Editing an antibody against a DUF721 protein

The target is a DUF721 domain-containing protein from Candidatus Yanofskybacteria, or possibly one domain of it.

Target sequence: MFKSLNSRIAKKYGKIAKIQNTNIEIEKSFKSFMTEQFGPVAKNISCTVVYDNKANYAVFKFTNKTAANELSLRINELKRFLDKSGLKIGRIIIQ

Starting antibody Fv: VH: EVQLVESGGGLVQPGKSLKLSCEASGFTVRYGEMHWVRQAPGRGLESVAYIRGSGGDIKYADAVKGRFTVSRDNAKNLLFLQMNILKSEDTAMYYCARWFFGLSYWGQGTMVTVSS VL: DIQMTQSPSSLPASLGDRVTINCQASQDGFIYFNWYQQKPGKAPKLLIYYNDNLADGVPSRFSGSGSGRDSSFTISSLESEDIGSYYCQQRSQDSVTFGPGTKLEIK

Co-folded model of the target and the binder:
Amino acid sequence: MFKSLNSRIAKKYGKIAKIQNTNIEIEKSFKSFMTEQFGPVAKNISCTVVYDNKANYAVFKFTNKTAANELSLRINELKRFLDKSGLKIGRIIIQ
Amino acid sequence: EVQLVESGGGLVQPGKSLKLSCEASGFTVRYGEMHWVRQAPGRGLESVAYIRGSGGDIKYADAVKGRFTVSRDNAKNLLFLQMNILKSEDTAMYYCARWFFGLSYWGQGTMVTVSS
Amino acid sequence: DIQMTQSPSSLPASLGDRVTINCQASQDGFIYFNWYQQKPGKAPKLLIYYNDNLADGVPSRFSGSGSGRDSSFTISSLESEDIGSYYCQQRSQDSVTFGPGTKLEIK
Repeated sequence: MFKSLNSRIAKKYGKIAKIQNTNIEIEKSFKSFMTEQFGPVAKNISCTVVYDNKANYAVFKFTNKTAANELSLRINELKRFLDKSGLKIGRIIIQ
Repeated sequence: EVQLVESGGGLVQPGKSLKLSCEASGFTVRYGEMHWVRQAPGRGLESVAYIRGSGGDIKYADAVKGRFTVSRDNAKNLLFLQMNILKSEDTAMYYCARWFFGLSYWGQGTMVTVSS
Repeated sequence: DIQMTQSPSSLPASLGDRVTINCQASQDGFIYFNWYQQKPGKAPKLLIYYNDNLADGVPSRFSGSGSGRDSSFTISSLESEDIGSYYCQQRSQDSVTFGPGTKLEIK
């Protein structure tokens, strides 16, 4: 049945797109948070986010260790900011 | 260039109030994490309070909780320290400082003397 | 508040000496240590941030370390301009506390 196969493909793509959208939403909200905390110069800070949907945690990976150290002092504020944006993350890990 | 200039210090009697100001230039206090640090004559440095960027927490040292209040005016780029119920132990040079990977920028301080 | 100790409280030293100052926080946790120099009548100046990073414009003879509750600050070869008071500072998520200071003097 062509309809059944197409439905399974669409469900798989929807799942992948949701995971990618969540990472993108976290990254966008994080960049807004960094701008609120540090101003426009924060756009020069490179950070990637990997969200684990099953364990409900986000890993923030920095190329600059001192930027990572600075964020680790603001985890509670970051959680509140993400929560206000509708992103309820259980655990935040800074690398 | 970042510059911080404190003002509002002076001689006050115990139990009275005083409001300190810090004028910032070269950055926006809305975004900055700002600190008040004091130093009694001949003594060491003591953290008084800090306020983080927009929407961030305000923290106070135990010795000043309930008596001191930090605020800011983002439009005028000013940081304030409202000091109420002043005690002789509050006599100190008061510094305004900006946190940017440590307290990287300091004003020259304003002296507060609490004496009868 | 987290309590801080700093030793020694006073340090007479000769030019060229290797100088070490130690600092300890009263609690464990994610604690970073900063180090400041203060000349008489002047505002403090940041030397070391987040344990071991040298602040801009600070000579390479200054270094720091930090692990757990402990931090160490070193001047590899003392110069006359290094005279003054030195303060460690702990920074955690909700707390900032200075150590009591070390007065560095020429013998």

The site is mostly helical, taking in target T35 to V41, I45 and much of K65 to E77. Antibody residues are marked heavy or light, numbered sequentially along each chain; unmarked residues are the target's. All structures and binding outcomes here are predicted, not measured. Each trial edits the running best, initially the starting design, and only improvements carry forward.

1. Suppose light Y50V replaces a tyrosine that lies against N69, E70 and L73 and hydrogen-bonds to E70. What happens to binding? Predicted binding decreases, and the complex cannot be placed with confidence. Valine probably lacks both the reach of the ring and its hydroxyl.

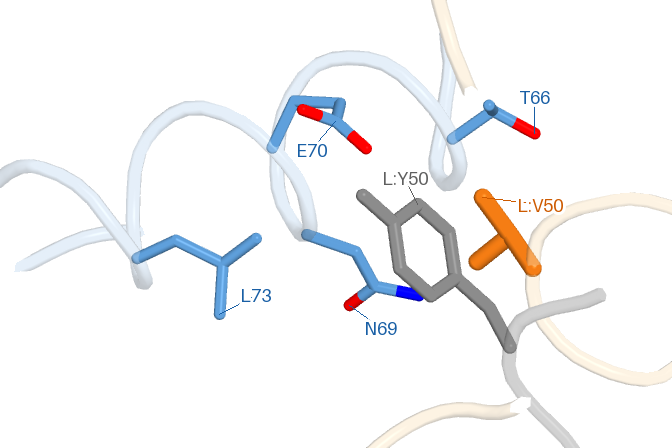
Light Y50V beside T66, N69, E70 and L73, with the old side chain gray, the new one orange and target residues blue. Only one of the repeated predictions is pictured each time, with dashes for its possible hydrogen bonds; some don't hold up in repeat predictions, and the text doesn't count them.

2. Heavy D57 salt-bridges R80 and presses against the like-charged E77, making a backbone hydrogen bond there. What consequence does heavy D57A have? Essentially none, by prediction. Alanine keeps only the packing on E77, so relief from repulsion may offset the lost bonds.

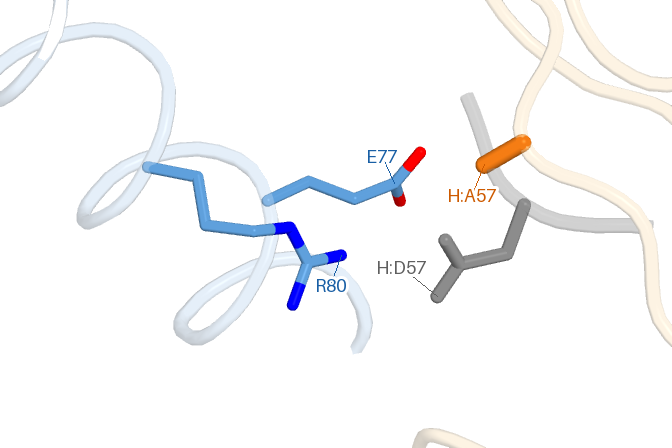
Heavy D57A with E77 and R80.

3. Heavy S54 hydrogen-bonds to E36 and Q37, and light R91 rests on L73. Does heavy S54K/light R91F hurt binding? Yes, it is predicted to, and no reliable pose emerges. Lysine or the rigid ring may fit poorly, but their effects cannot be separated.

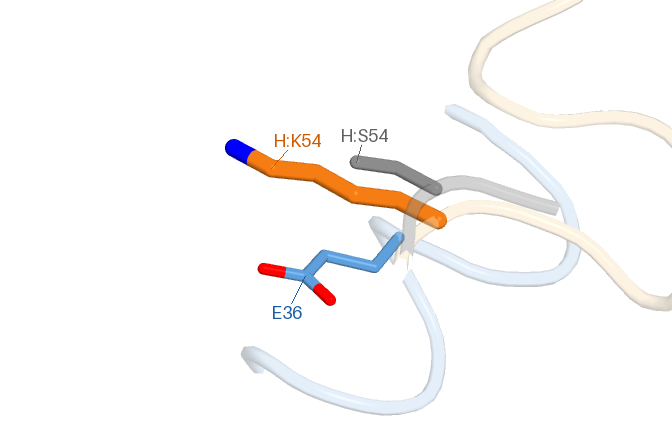
Heavy S54K with E36.

4. What happens when heavy E33M removes a salt bridge to R74? Predicted binding stays put. Methionine only grazes E70 and R74, while light R91 gains a salt bridge to E70 that may compensate.

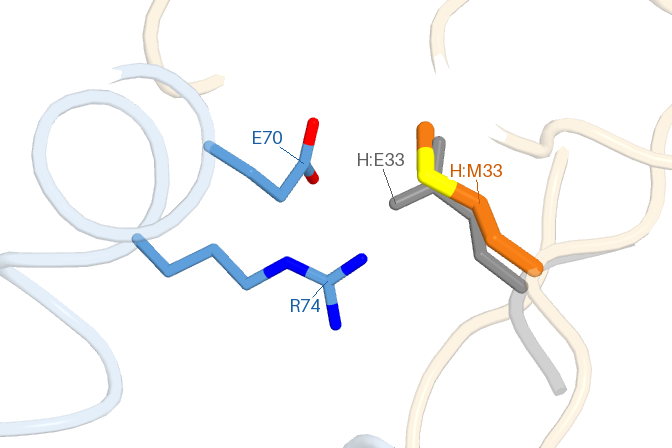
Heavy E33M with E70 and R74.

5. Heavy G56 just brushes E77. What follows from heavy G56A? Modelled binding is about unchanged. Alanine makes no lasting contact, and heavy D57 loses its bonds to E77 and R80, which again look dispensable.

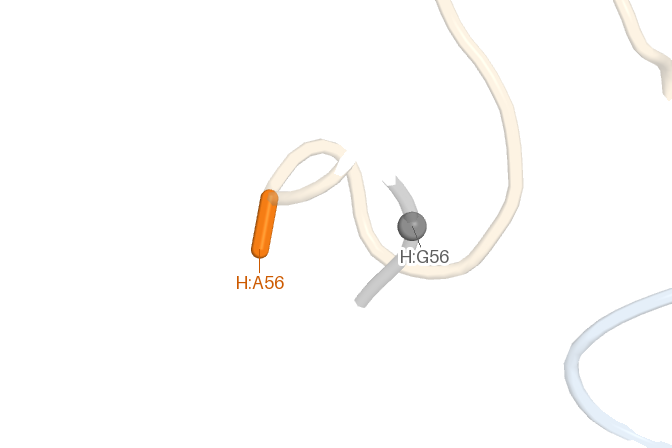
Heavy G56A, with the old binder laid onto the new pose and no target residue near enough to draw.

6. Does light N53P, replacing an asparagine that skims T66, hurt binding? No, predicted binding is essentially unchanged. Proline has no consistent target contact, and this peripheral position probably had little to lose.

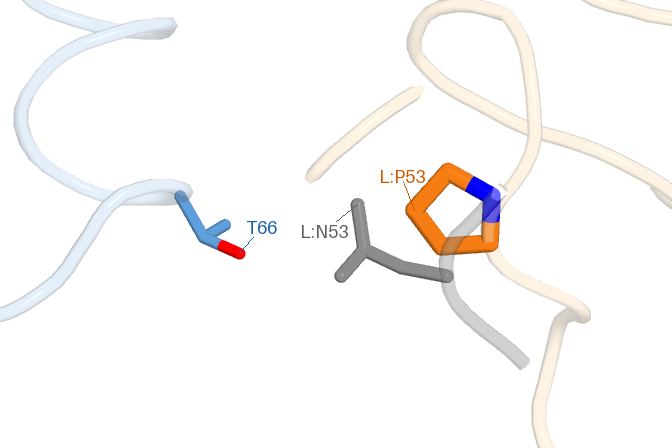
Light N53P with T66.

7. Heavy D57 still sits against E77 and bridges to R80, and light R91 leans on L73. What happens with heavy D57T/light R91L? Predicted binding increases, and both edits carry forward. Threonine packs against and hydrogen-bonds to E77, leucine meets L73, and light Q93 gains hydrogen bonds to the backbone of S72 and I75. A neutral donor plausibly suits the acid, and a hydrocarbon the leucine, but neither edit can be credited alone.

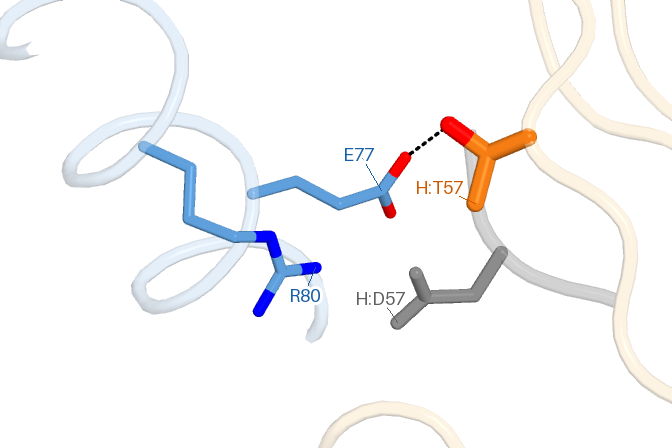
Heavy D57T with E77 and R80.

8. Light S92 makes only glancing contact with L73. What consequence does light S92I have? Binding is predicted to become much weaker, with no dependable pose. So faint a contact does not explain this; the bulky branched side chain may distort the loop carrying light L91 and Q93.

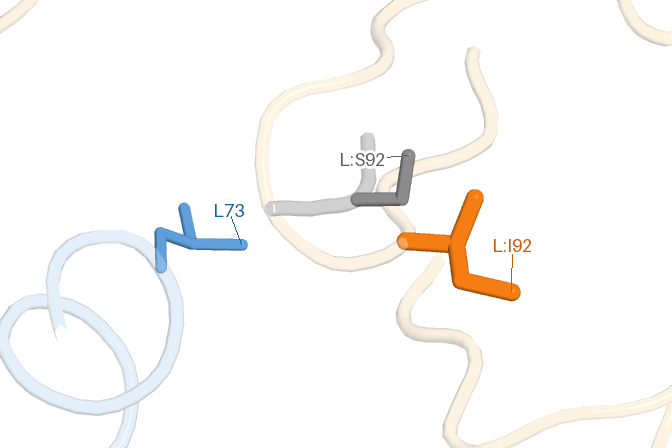
Light S92I with L73.

9. Light Y32 lies against N69 and L73 and hydrogen-bonds to N69. Does light Y32L hurt binding? No, it is predicted to help, and joins the running best. Leucine gives up the hydrogen bond but packs on both residues, and light Y50 now reaches T66. A compact nonpolar side chain seems to fit better beside L73.

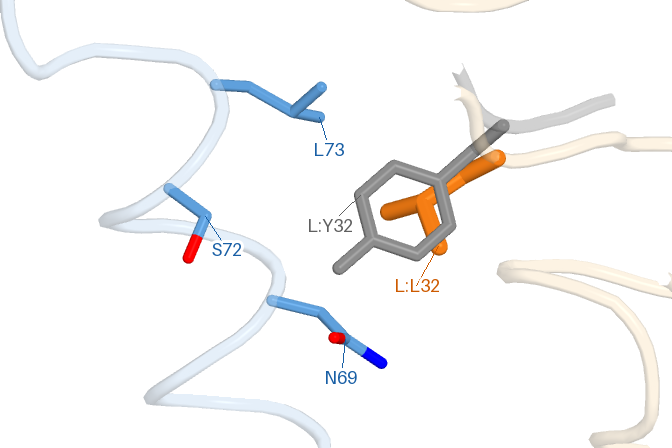
Light Y32L with N69, S72 and L73.

10. Heavy Y31 covers G39 and P40, while light S92 grazes L73. What happens with heavy Y31F/light S92D? Predicted binding decreases. Both new residues keep those contacts, but light Q93 loses its hold on S72, L73 and I75, even as light D94 gains a hydrogen bond to N76. That points toward a disturbed light-chain loop, though the missing tyrosine hydroxyl could also matter.

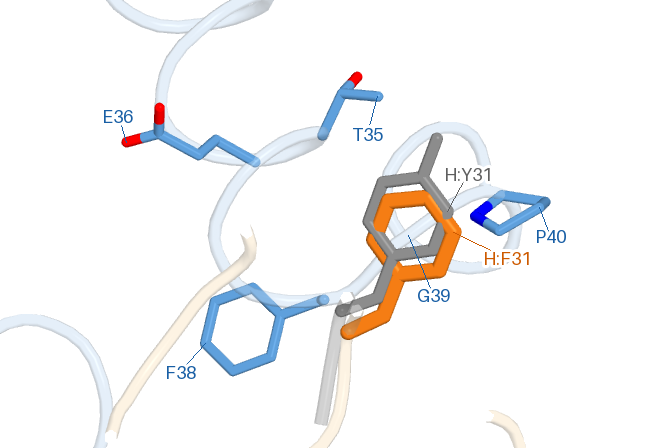
Heavy Y31F with T35, E36, F38, G39 and P40.

11. What consequence does heavy G55R have, at a glycine that scarcely meets E36? Computed binding hardly changes. Arginine packs against E36 and F81 and salt-bridges E36, but also approaches the positive K84, which may cancel the gain.

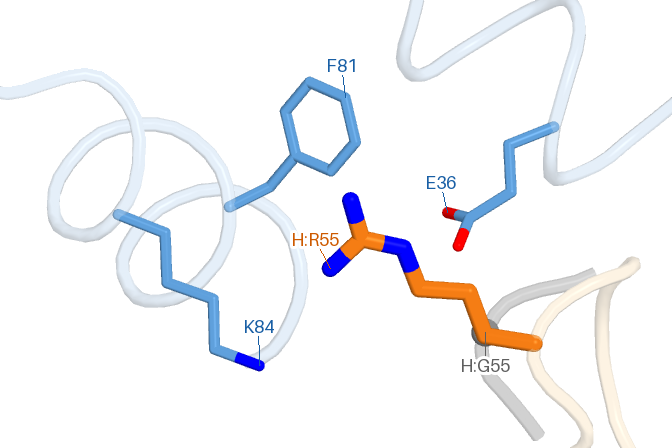
Heavy G55R with E36, F81 and K84.

12. Light L32 nestles against N69 and L73. Does light L32Q hurt binding? Yes, the prediction is weaker binding. Glutamine holds no steady contact with the target. Since leucine and tyrosine both pack here, the position probably needs a nonpolar surface.

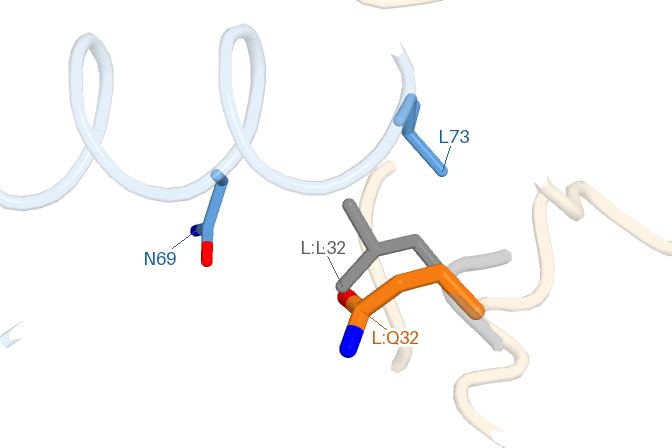
Light L32Q with N69 and L73.

13. Heavy Y31 rests on G39 and P40, and heavy F101 on T66 and E70. What happens with heavy Y31N/F101V? Predicted binding falls sharply, and the pose becomes uncertain. Removing both rings probably strips packing from both sides of the site, though each edit's share is unknown.

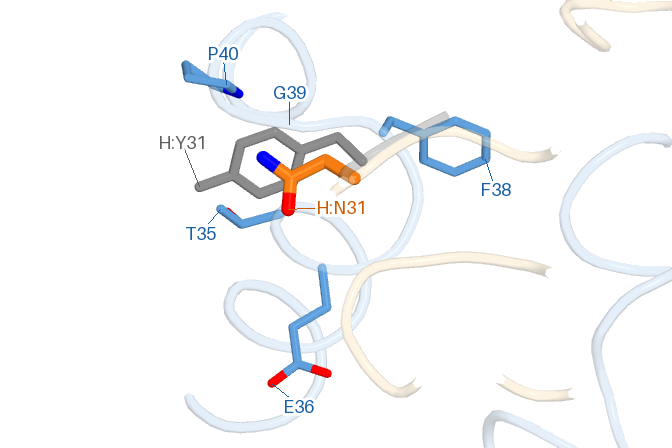
Heavy Y31N, with the variant laid onto the earlier design's pose, beside T35, E36, F38, G39 and P40.

14. With heavy Y31 on G39 and P40, and light L32 on N69 and L73, what consequence does heavy Y31T/light L32Y have? Modelled binding becomes far weaker, with no trustworthy pose. Light L32Y undoes an earlier gain, but the design from trial 7 holds its pose with that tyrosine and differs from this one only at heavy 31. Losing the ring over P40 therefore probably adds to the damage.

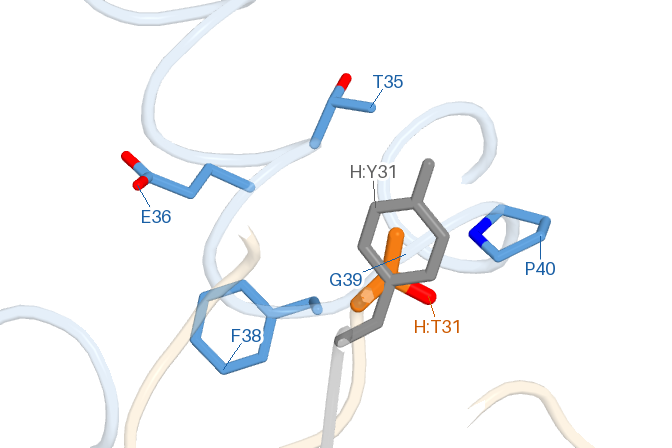
Heavy Y31T with T35, E36, F38, G39 and P40.

15. Heavy L103, in CDR-H3, has no regular contact with the target. Does heavy L103R hurt binding? No, it is predicted to help greatly, and is carried forward. Arginine has no steady contact either, but heavy Y31 gains packing on Q37, heavy G32 a backbone-to-backbone hydrogen bond with Q37, and heavy F100 packing on F38, while heavy R52 leaves Q37. The effect appears indirect, perhaps a reseating of the heavy-chain loops.

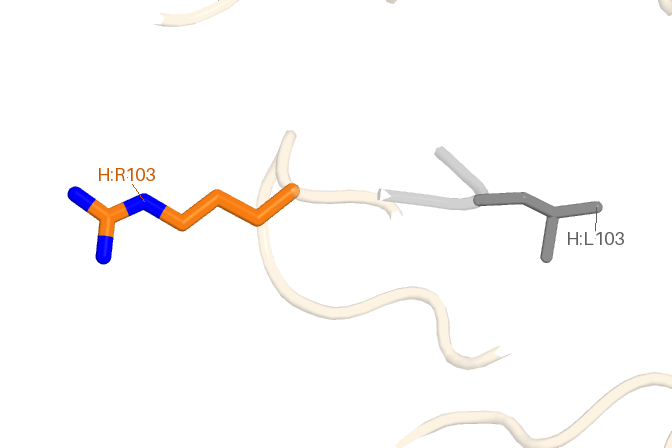
Heavy L103R, with the old binder laid onto the new pose and no target residue near enough to draw.

16. Heavy F100 sits against F38 and V41. What happens with heavy F100V? Predicted binding decreases. Valine touches F38 but misses V41, and heavy Y31 slips off E36 and Q37. The larger ring is probably needed to span this hydrophobic patch.

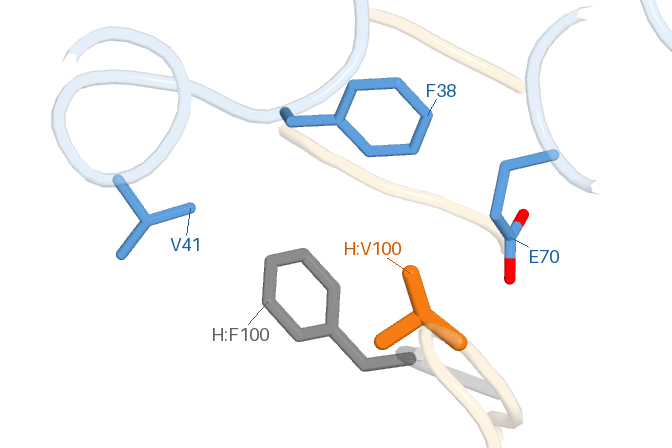
Heavy F100V with F38, V41 and E70.

17. The backbone of heavy G32 hydrogen-bonds to that of Q37. What consequence does heavy G32M have? Predicted binding is about the same. Methionine makes no stable contact, heavy Y31 leaves E36 and Q37, and heavy F100 leaves F38. The contacts do not explain this tolerance, and it cautions against attributing the gain in trial 15 to them alone.

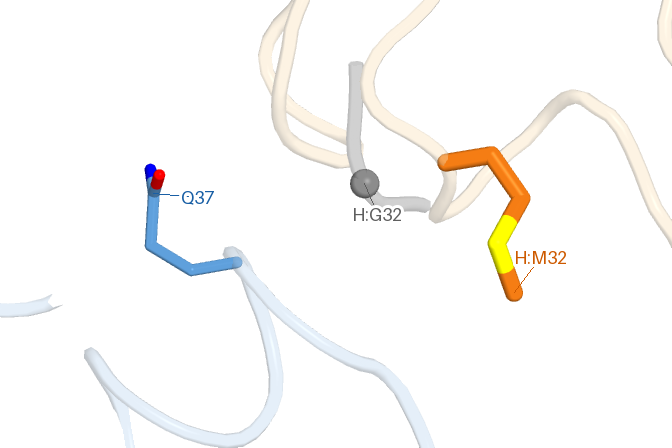
Heavy G32M with Q37.

The overall best is the design from trial 15, carrying heavy D57T/L103R and light Y32L/R91L. Its predicted binding is far better than the start's, and its interface is modelled with confidence.

Final sequence: VH: EVQLVESGGGLVQPGKSLKLSCEASGFTVRYGEMHWVRQAPGRGLESVAYIRGSGGTIKYADAVKGRFTVSRDNAKNLLFLQMNILKSEDTAMYYCARWFFGRSYWGQGTMVTVSS VL: DIQMTQSPSSLPASLGDRVTINCQASQDGFILFNWYQQKPGKAPKLLIYYNDNLADGVPSRFSGSGSGRDSSFTISSLESEDIGSYYCQQLSQDSVTFGPGTKLEIK

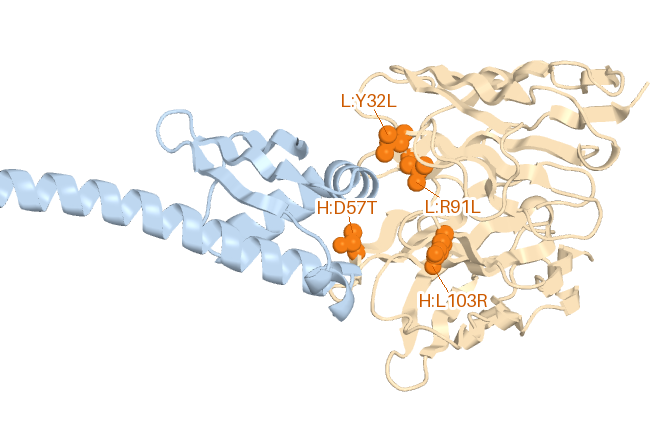
The final complex, with the target pale blue, the binder pale orange and side chains that differ from the start as orange spheres.

So what does this target want from a binder? The predictions favor aromatic rings at heavy 31 over G39 and P40, at heavy 100 across F38 and V41, and at light 50, where tyrosine also hydrogen-bonds to E70. Heavy F101 packs broadly on F38, I45, T66, A67 and E70, though it is never edited alone. Around L73 they favor leucine at light 32 and, as a pair, leucine at light 91 with threonine at heavy 57 facing E77. Light Q93 adds hydrogen bonds to the target's backbone, with a small serine beside it at light 92. Arginine at heavy 103 is strongly favored without steadily touching the target.

The predictions argue against shrinking those rings, putting glutamine at light 32 or placing isoleucine at light 92. Salt bridges seem to matter less: removing those of heavy E33 or D57, or adding one at heavy 55, leaves predicted binding about where it is.